Side-chain substitutions in a minibinder against TolA

The surface we are looking at, on the cell envelope integrity protein TolA of Enterobacteriaceae, consists of a helix and the exposed edge of a neighbouring strand. A 75-residue minibinder pairs its first strand with that edge and lays its sheet across the helix.

Here is the target: MFAPSLGNLGSPTFPPEHSKIVVYAAQIRNAIVAEMYEPDAYKGKTCSIRIYLQPDGSVNSATAKEGDAKLCKAAISAITRAKIPAAPDNETYQRVKNAALDFRL

And here is the starting binder: QDIIRAIKFEGSEPDIGHLAKPVGNNPYGEEVYLYRDDDRYFIYILDKNYNVLVAEEISKDTFERLVKIEEKLQQ

The predicted pose of the binder on its target:
Amino acid sequence: MFAPSLGNLGSPTFPPEHSKIVVYAAQIRNAIVAEMYEPDAYKGKTCSIRIYLQPDGSVNSATAKEGDAKLCKAAISAITRAKIPAAPDNETYQRVKNAALDFRL
Amino acid sequence: QDIIRAIKFEGSEPDIGHLAKPVGNNPYGEEVYLYRDDDRYFIYILDKNYNVLVAEEISKDTFERLVKIEEKLQQ
């Protein structure tokens, strides 16, 4: 167990082992949110969507499991347009490749 | 303003919720996430460049209380 260089004063010294998972999940979330248009039109609605990712971040499939039909259609469209970055490594990819997204507006 | 509240991964119970962005004058745009992996619970704060500013393990009770607070703020 070793401390990193002090040259990174604005960053944590040793992020937890699962930090890559949380960071990549945040990247997926923010990429999709950036493609959601007119979110106020869906106020009070929900949608659950399952996605399958490729290692390069492309979405292989997006399937609505339940929710408001109009919101689910909009959410699938946003997922399709999202520019999701590649997974940082294979271990993280295997952990996150099948994800359920809980949309709540 | 929180469009995606949670991401759950297949075959596990990690529940990455998004509590809220810090309010106020923060030019770096920080976001708070809750993360659960099995029976361990964590809070993360990320900046807009995805640097981890805070990563702390928290109790199950604290995690559940924070989730309930976030749910009430979404009403």
């Amino acid at each position: 167990m070793f401390a990193p260089s002090l040259g990174n004063l604005g960053s944590p010294t040793f992020p937890p082992e699962h930090s890559k998972i949380v960071v990549y999940a945040a990247q997926i979330r923010n990429a999709i949110v950036a493609e959601m248009y007119e979110p106020d039109a869906y106020k009070g609605k929900t949608c659950s969507i399952r996605i399958y990712l490729q290692p390069d971040g492309s979405v292989n499939s997006a399937t609505a499991k339940e929710g408001d039909a109009k919101l689910c259609k909009a959410a699938i469209s946003a997922i399709t347009r999202a520019k999701i970055p590649a997974a940082p490594d294979n271990e993280t990819y295997q952990r996150v490749k099948n994800a359920a997204l809980d949309f709540r507006l | 303003q929180d469009i995606i509240r949670a991401i759950k991964f297949e075959g596990s119970e990690p529940d990455i919720g998004h509590l809220a962005k810090p309010v106020g004058n923060n030019p770096y745009g920080e976001e708070v996430y809750l993360y659960r992996d099995d029976d361990r619970y964590f809070i993360y704060i990320l900046d807009k460049n995805y640097n981890v500013l805070v990563a702390e393990e928290i109790s199950k009770d604290t995690f559940e209380r924070l989730v309930k607070i976030e749910e009430k703020l979404q009403q």

Every structure, and every gain or loss in binding, is a computational prediction that no experiment has checked. Each trial is compared with the baseline, the best design so far, and its substitutions are kept only if it does better.

We begin with P14E, in a binder loop, and predicted affinity is essentially unchanged. The proline only grazes target R95, and the glutamate finds no lasting partner, so there seems little to gain or lose.

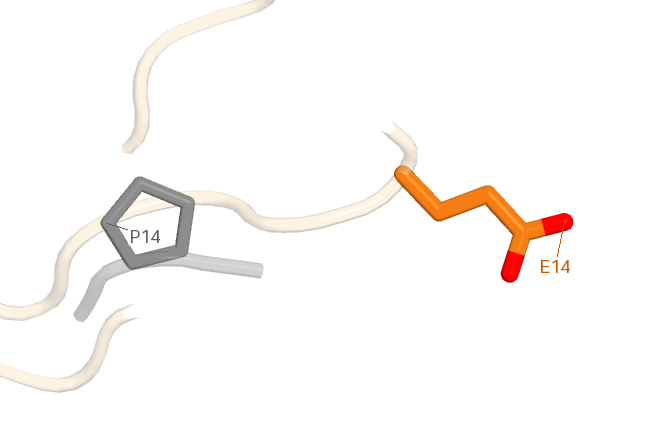
P14E, with the old binder laid onto the new pose, the old side chain gray and the new one orange; target residues, blue in close-ups, are too distant to appear. These views use one predicted model apiece and draw its polar contacts as dashes; the text counts only contacts that most of the models share.

Trial 2 makes another loop substitution, N51S, which performs on a par with the baseline in silico. Neither small polar side chain holds a steady contact with TolA.

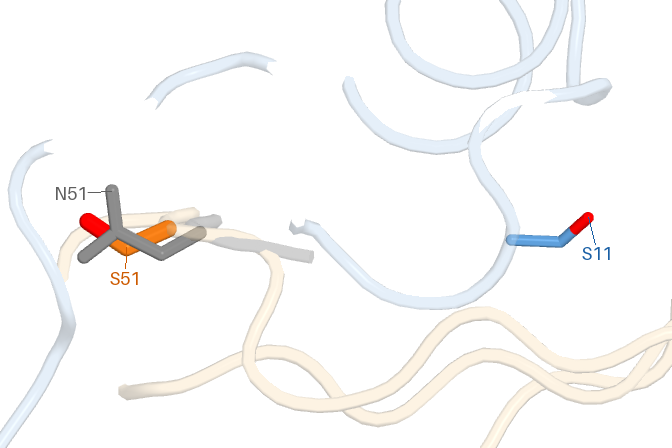
N51S, shown with target S11.

In trial 3, F9R leaves predicted affinity about where it was. On the first strand, the phenylalanine rests against target I21, V96 and A99, whereas arginine merely brushes N98. New contacts elsewhere, including a salt bridge from binder K8 to target D102, may offset the lost hydrophobic packing.

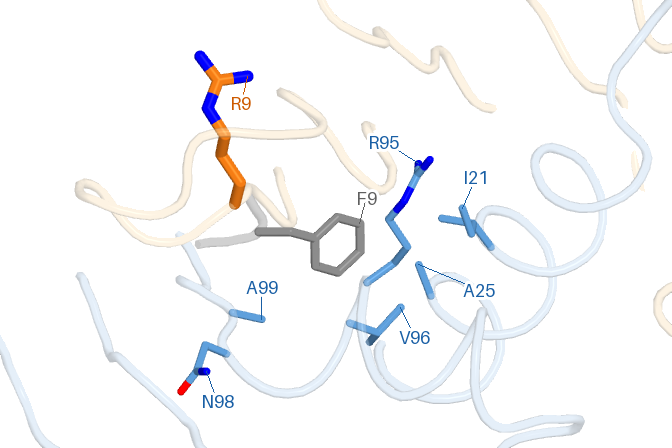
F9R among target I21, A25, R95, V96, N98 and A99.

Trial 4 puts E71Y into the binder's helix, and the modelled interface is no better or worse. The glutamate has no stable contact, and the tyrosine only just reaches target R104.

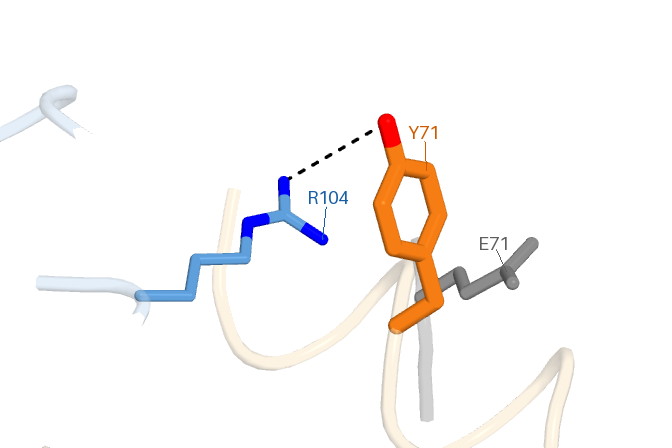
E71Y, shown with target R104.

Trial 5 combines K8R and H18L in the binder, with no appreciable change in predicted affinity. Arginine keeps the backbone hydrogen bond to target A100, adds packing there and forms a salt bridge with D102. On the second strand, leucine leans on target R29 as the histidine did. The extra contacts bring no evident benefit.

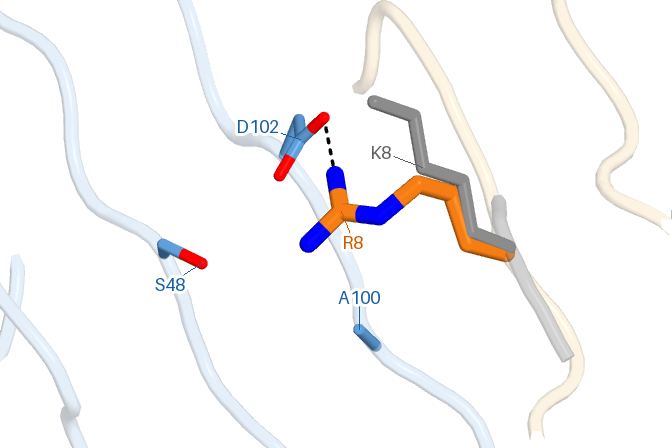
K8R beside target S48, A100 and D102.

I4D, in trial 6, is predicted to destabilize the complex. This isoleucine, just before the first strand, nestles against target R29, I32, V33 and F103, with a backbone hydrogen bond to R29. Aspartate gives these up, and binder R5 loses its backbone pairing with target D102. A short, charged side chain is probably a poor match for this largely hydrophobic patch.

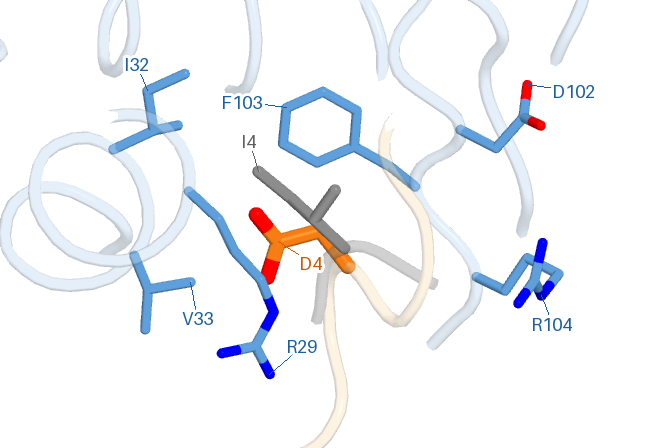
I4D with target R29, I32, V33, D102, F103 and R104.

Trial 7 pairs I3F with A55L, and the modelled interface deteriorates sharply. In the baseline, binder I3 sits among target V33, M36, P39, F103 and L105, while binder A55, on the fifth strand, has no steady contact. The variant cannot be placed reliably on TolA, so its contacts cannot explain the loss or tell us which substitution causes it.

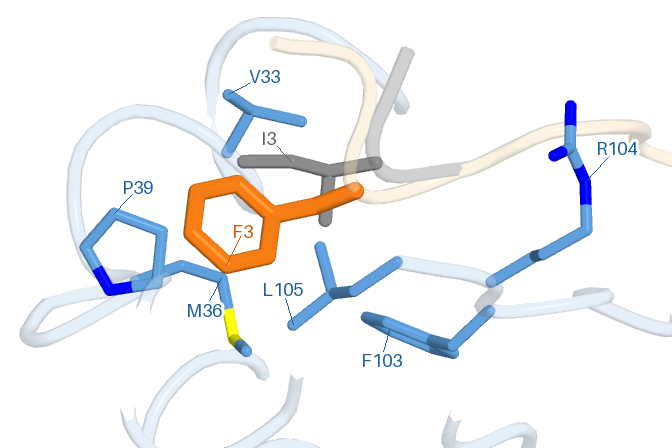
I3F with target V33, M36, P39, F103, R104 and L105.

With Y33W, in trial 8, predicted affinity increases. From the third strand, tyrosine covers V22 and A26 on the target helix, and tryptophan extends that coverage to A25 and R29. The small alanines plausibly leave room for a broad ring to lie against the helix. Although binder I4 loses its hydrogen bond to R29 and binder I7 its packing there, the balance is favorable, and W33 enters the baseline.

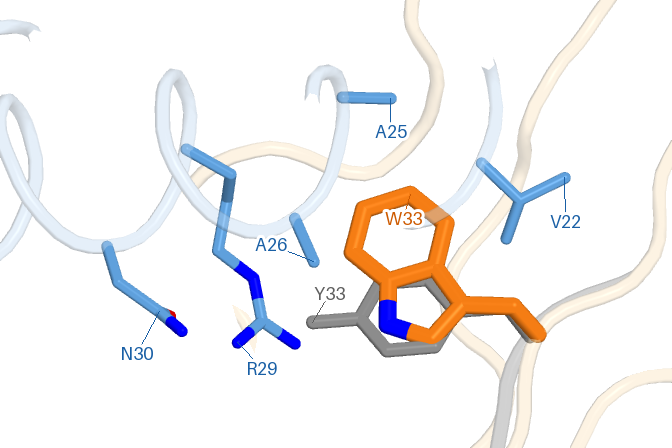
Y33W facing target V22, A25, A26, R29 and N30.

Trial 9, N25Q with W33I, underperforms in silico. Binder position 25 stays out of the interface, while isoleucine at 33 retains only target V22 from the tryptophan's footprint. Losing the ring is the likelier cause, though the two substitutions are not separated.

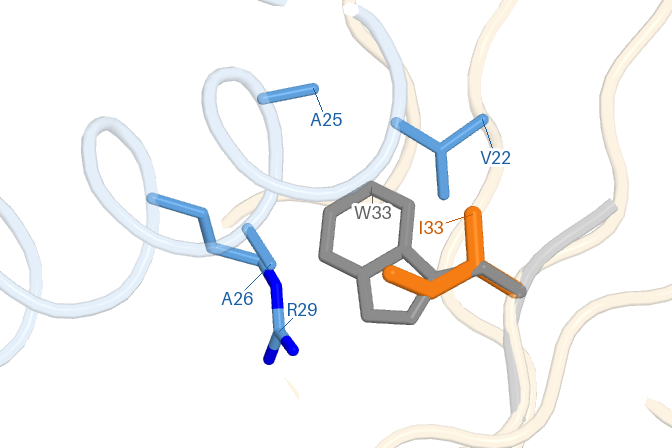
W33I with target V22, A25, A26 and R29.

Trial 10 introduces E10K and V52L, both in loops, and predicted affinity decreases. Glutamate and lysine alike only skim target N98. Valine lightly touches target S19 and V23, and leucine just S19. Binder F9 also slips off target A25, but these small shifts offer no clear explanation.

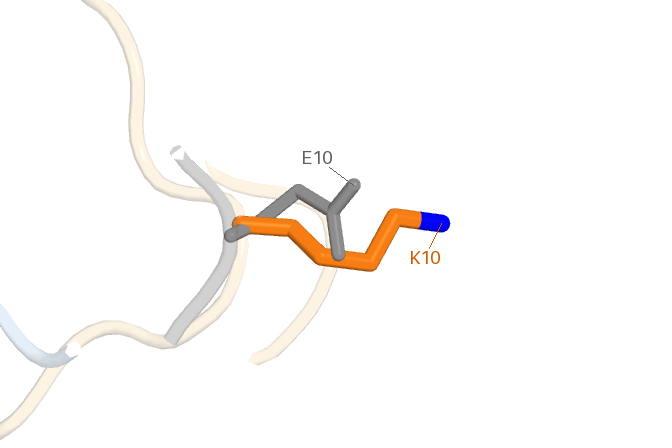
E10K, with no target residue near enough to draw.

L46M, in trial 11, roughly matches the baseline in silico. From the fourth strand, leucine meets target V23, and the flexible methionine also reaches V22 and A26. Touching more of the helix is apparently not enough in itself.

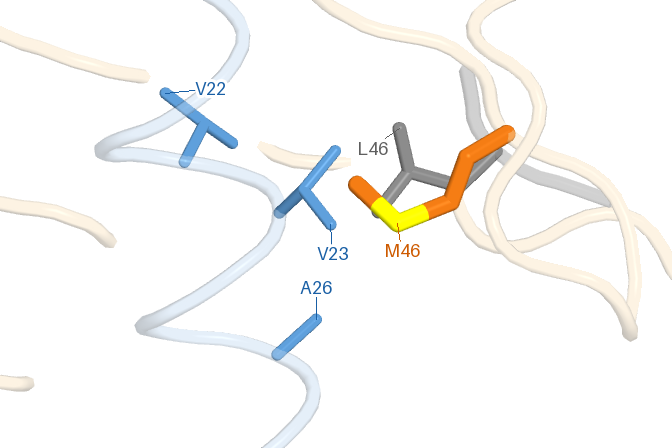
L46M opposite target V22, V23 and A26.

Trial 12 joins N25M to Y35D, and the predicted stability of the complex hardly moves. Binder position 25 again has no partner. On the third strand, tyrosine lies against target H18, I21 and V22, of which aspartate keeps only V22. Gains elsewhere may compensate, as binder I7 and F9 reach target I28 and binder E10 forms a salt bridge with target R50.

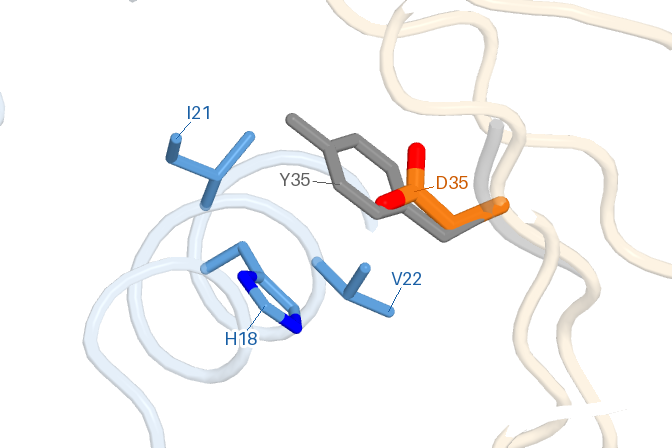
Y35D with target H18, I21 and V22.

E10T and L46W, in trial 13, are predicted to destabilize the complex severely. Yet threonine hydrogen-bonds to the backbone of target N98, which glutamate only grazed, and tryptophan spreads from target V23 to V22 and A26. Methionine reached those same residues harmlessly, so the rigid bulk of tryptophan may be the trouble. In keeping with crowding, binder Y50 loses its contact with target A26.

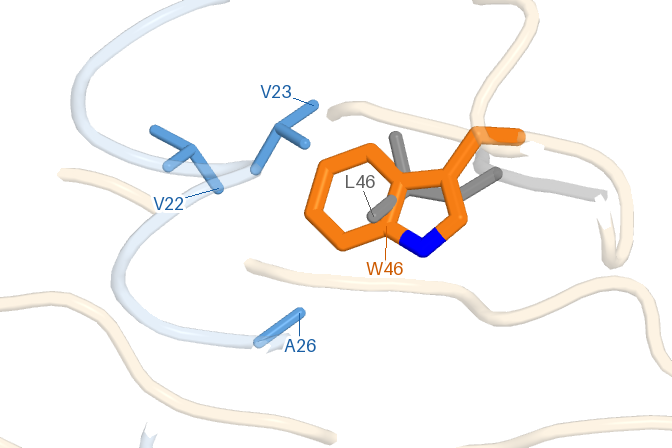
L46W beside target V22, V23 and A26.

In trial 14, with I7E and G11P, the modelled interface deteriorates. Isoleucine on the first strand spans target A25 and L101, whereas glutamate lies against target D102, a like charge. The loop proline trades a glancing contact with target R50 for others around R95, and binder I3 and F9 both lose some packing. Exchanging hydrophobic contact for repulsion is a reasonable explanation, although the proline may contribute.

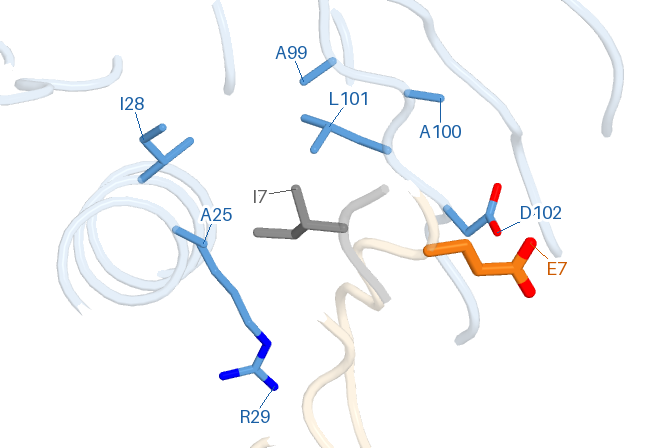
I7E amid target residues including A25, I28, L101 and D102.

Trial 15 tests I3Y with A20W, and predicted affinity decreases steeply. Tyrosine keeps the backbone bond to target R104 and most of the isoleucine's neighbours, but exchanges F103 for P39. On the second strand, alanine's faint contact with target A25 disappears with tryptophan. Both aromatic replacements of binder I3 accompany large losses, suggesting a site shaped for a smaller side chain, but neither is tested alone.

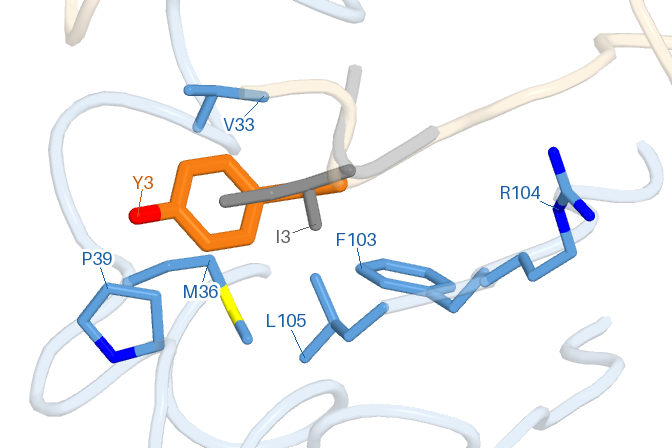
I3Y with target V33, M36, P39, F103, R104 and L105.

Trial 16, G11F with L46W, underperforms by a wide margin in silico. Phenylalanine settles against target R95, where glycine only brushed R50, and tryptophan again covers target V22, V23 and A26. Binder A6 loses its packing against target D102. These contacts hardly account for the loss, but its recurrence with a different partner substitution casts further suspicion on L46W.

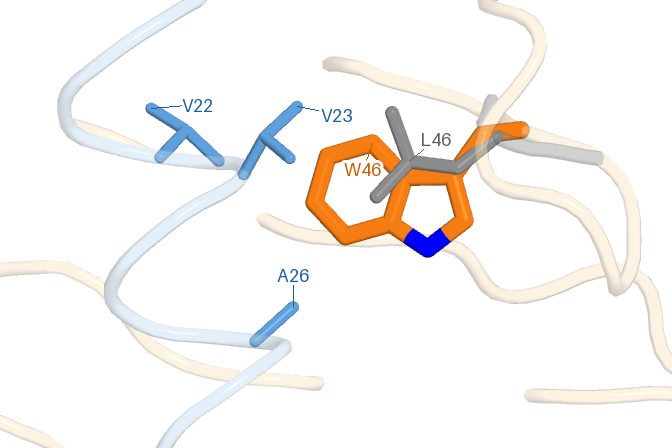
L46W, drawn with target V22, V23 and A26.

Trial 17 brings E10I and V23L to the binder, and the modelled interface improves. Where glutamate made only a passing contact, isoleucine packs against target R50, N98 and A100 and pairs with the N98 backbone. Its branched side chain favors extended conformations and may help prolong the strand pairing. Binder I7 and F9 also reach target I28. Binder position 23 has no steady contact before or after, so E10I is the likelier contributor, and both substitutions are carried forward.

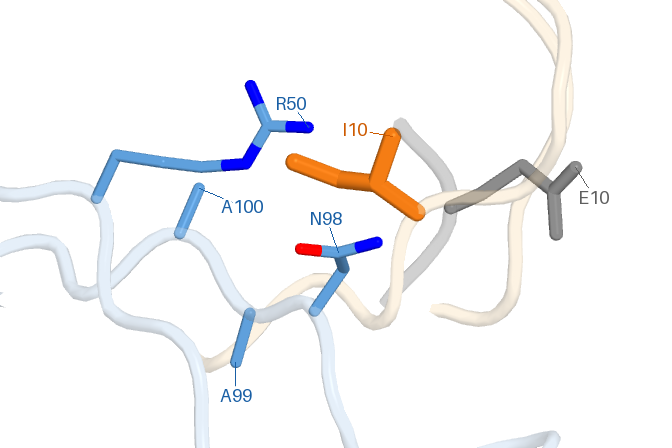
E10I alongside target R50, N98, A99 and A100.

D2R and Y35F, in trial 18, are predicted to stabilize the complex. At binder position 2, in the opening loop, a salt bridge to target R29 gives way to a backbone hydrogen bond, and binder P22 now rests on that arginine. Phenylalanine keeps the tyrosine's contacts with target H18, I21 and V22, while binder I10 loses target A100. Shedding the hydroxyl may suit a mostly nonpolar patch, but the contacts do not settle which substitution helps. Both join the baseline.

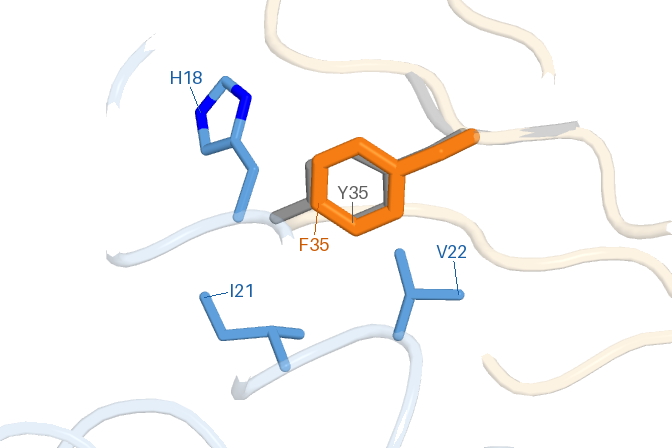
Y35F against target H18, I21 and V22.

The best design overall therefore carries D2R, E10I, V23L, Y33W and Y35F, and it far outperforms the starting binder in silico, with a confidently modelled interface.

Here is its sequence: QRIIRAIKFIGSEPDIGHLAKPLGNNPYGEEVWLFRDDDRYFIYILDKNYNVLVAEEISKDTFERLVKIEEKLQQ

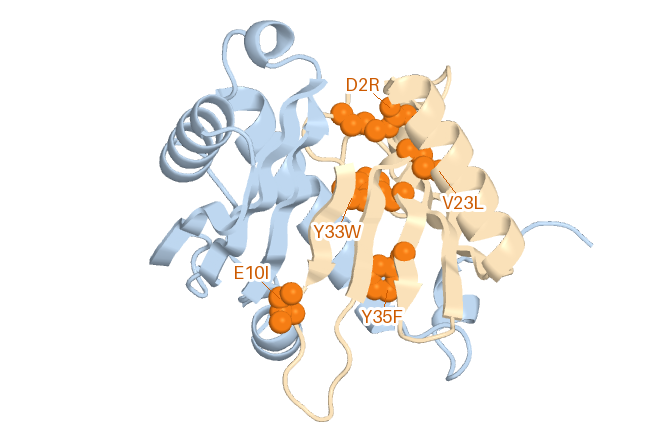
The whole final complex, with TolA pale blue, the binder pale orange and the side chains that differ from the start as orange spheres.

So what does TolA want from a binder? Along its strand, the predictions favor backbone pairing with target N98, A100, D102 and R104, supported by branched hydrophobic side chains at binder positions 3, 4, 7 and 10. Of these, only I4 is tested by a substitution on its own. Over the target helix, they favor a broad tryptophan at binder position 33, with phenylalanine at 35 and leucine or methionine at 46. Binder F42, Y44 and Y50 complete this cover but are never varied, and positions 9 and 35 tolerate more change than their packing would suggest.

The predictions argue against acidic residues at binder positions 4 and 7, aromatic rings at 3, tryptophan at 46 and shrinking 33 to isoleucine, bearing in mind that most of these warnings come from paired substitutions. Throughout, they appear to reward a side chain that fits its patch more than one that simply touches more of the target.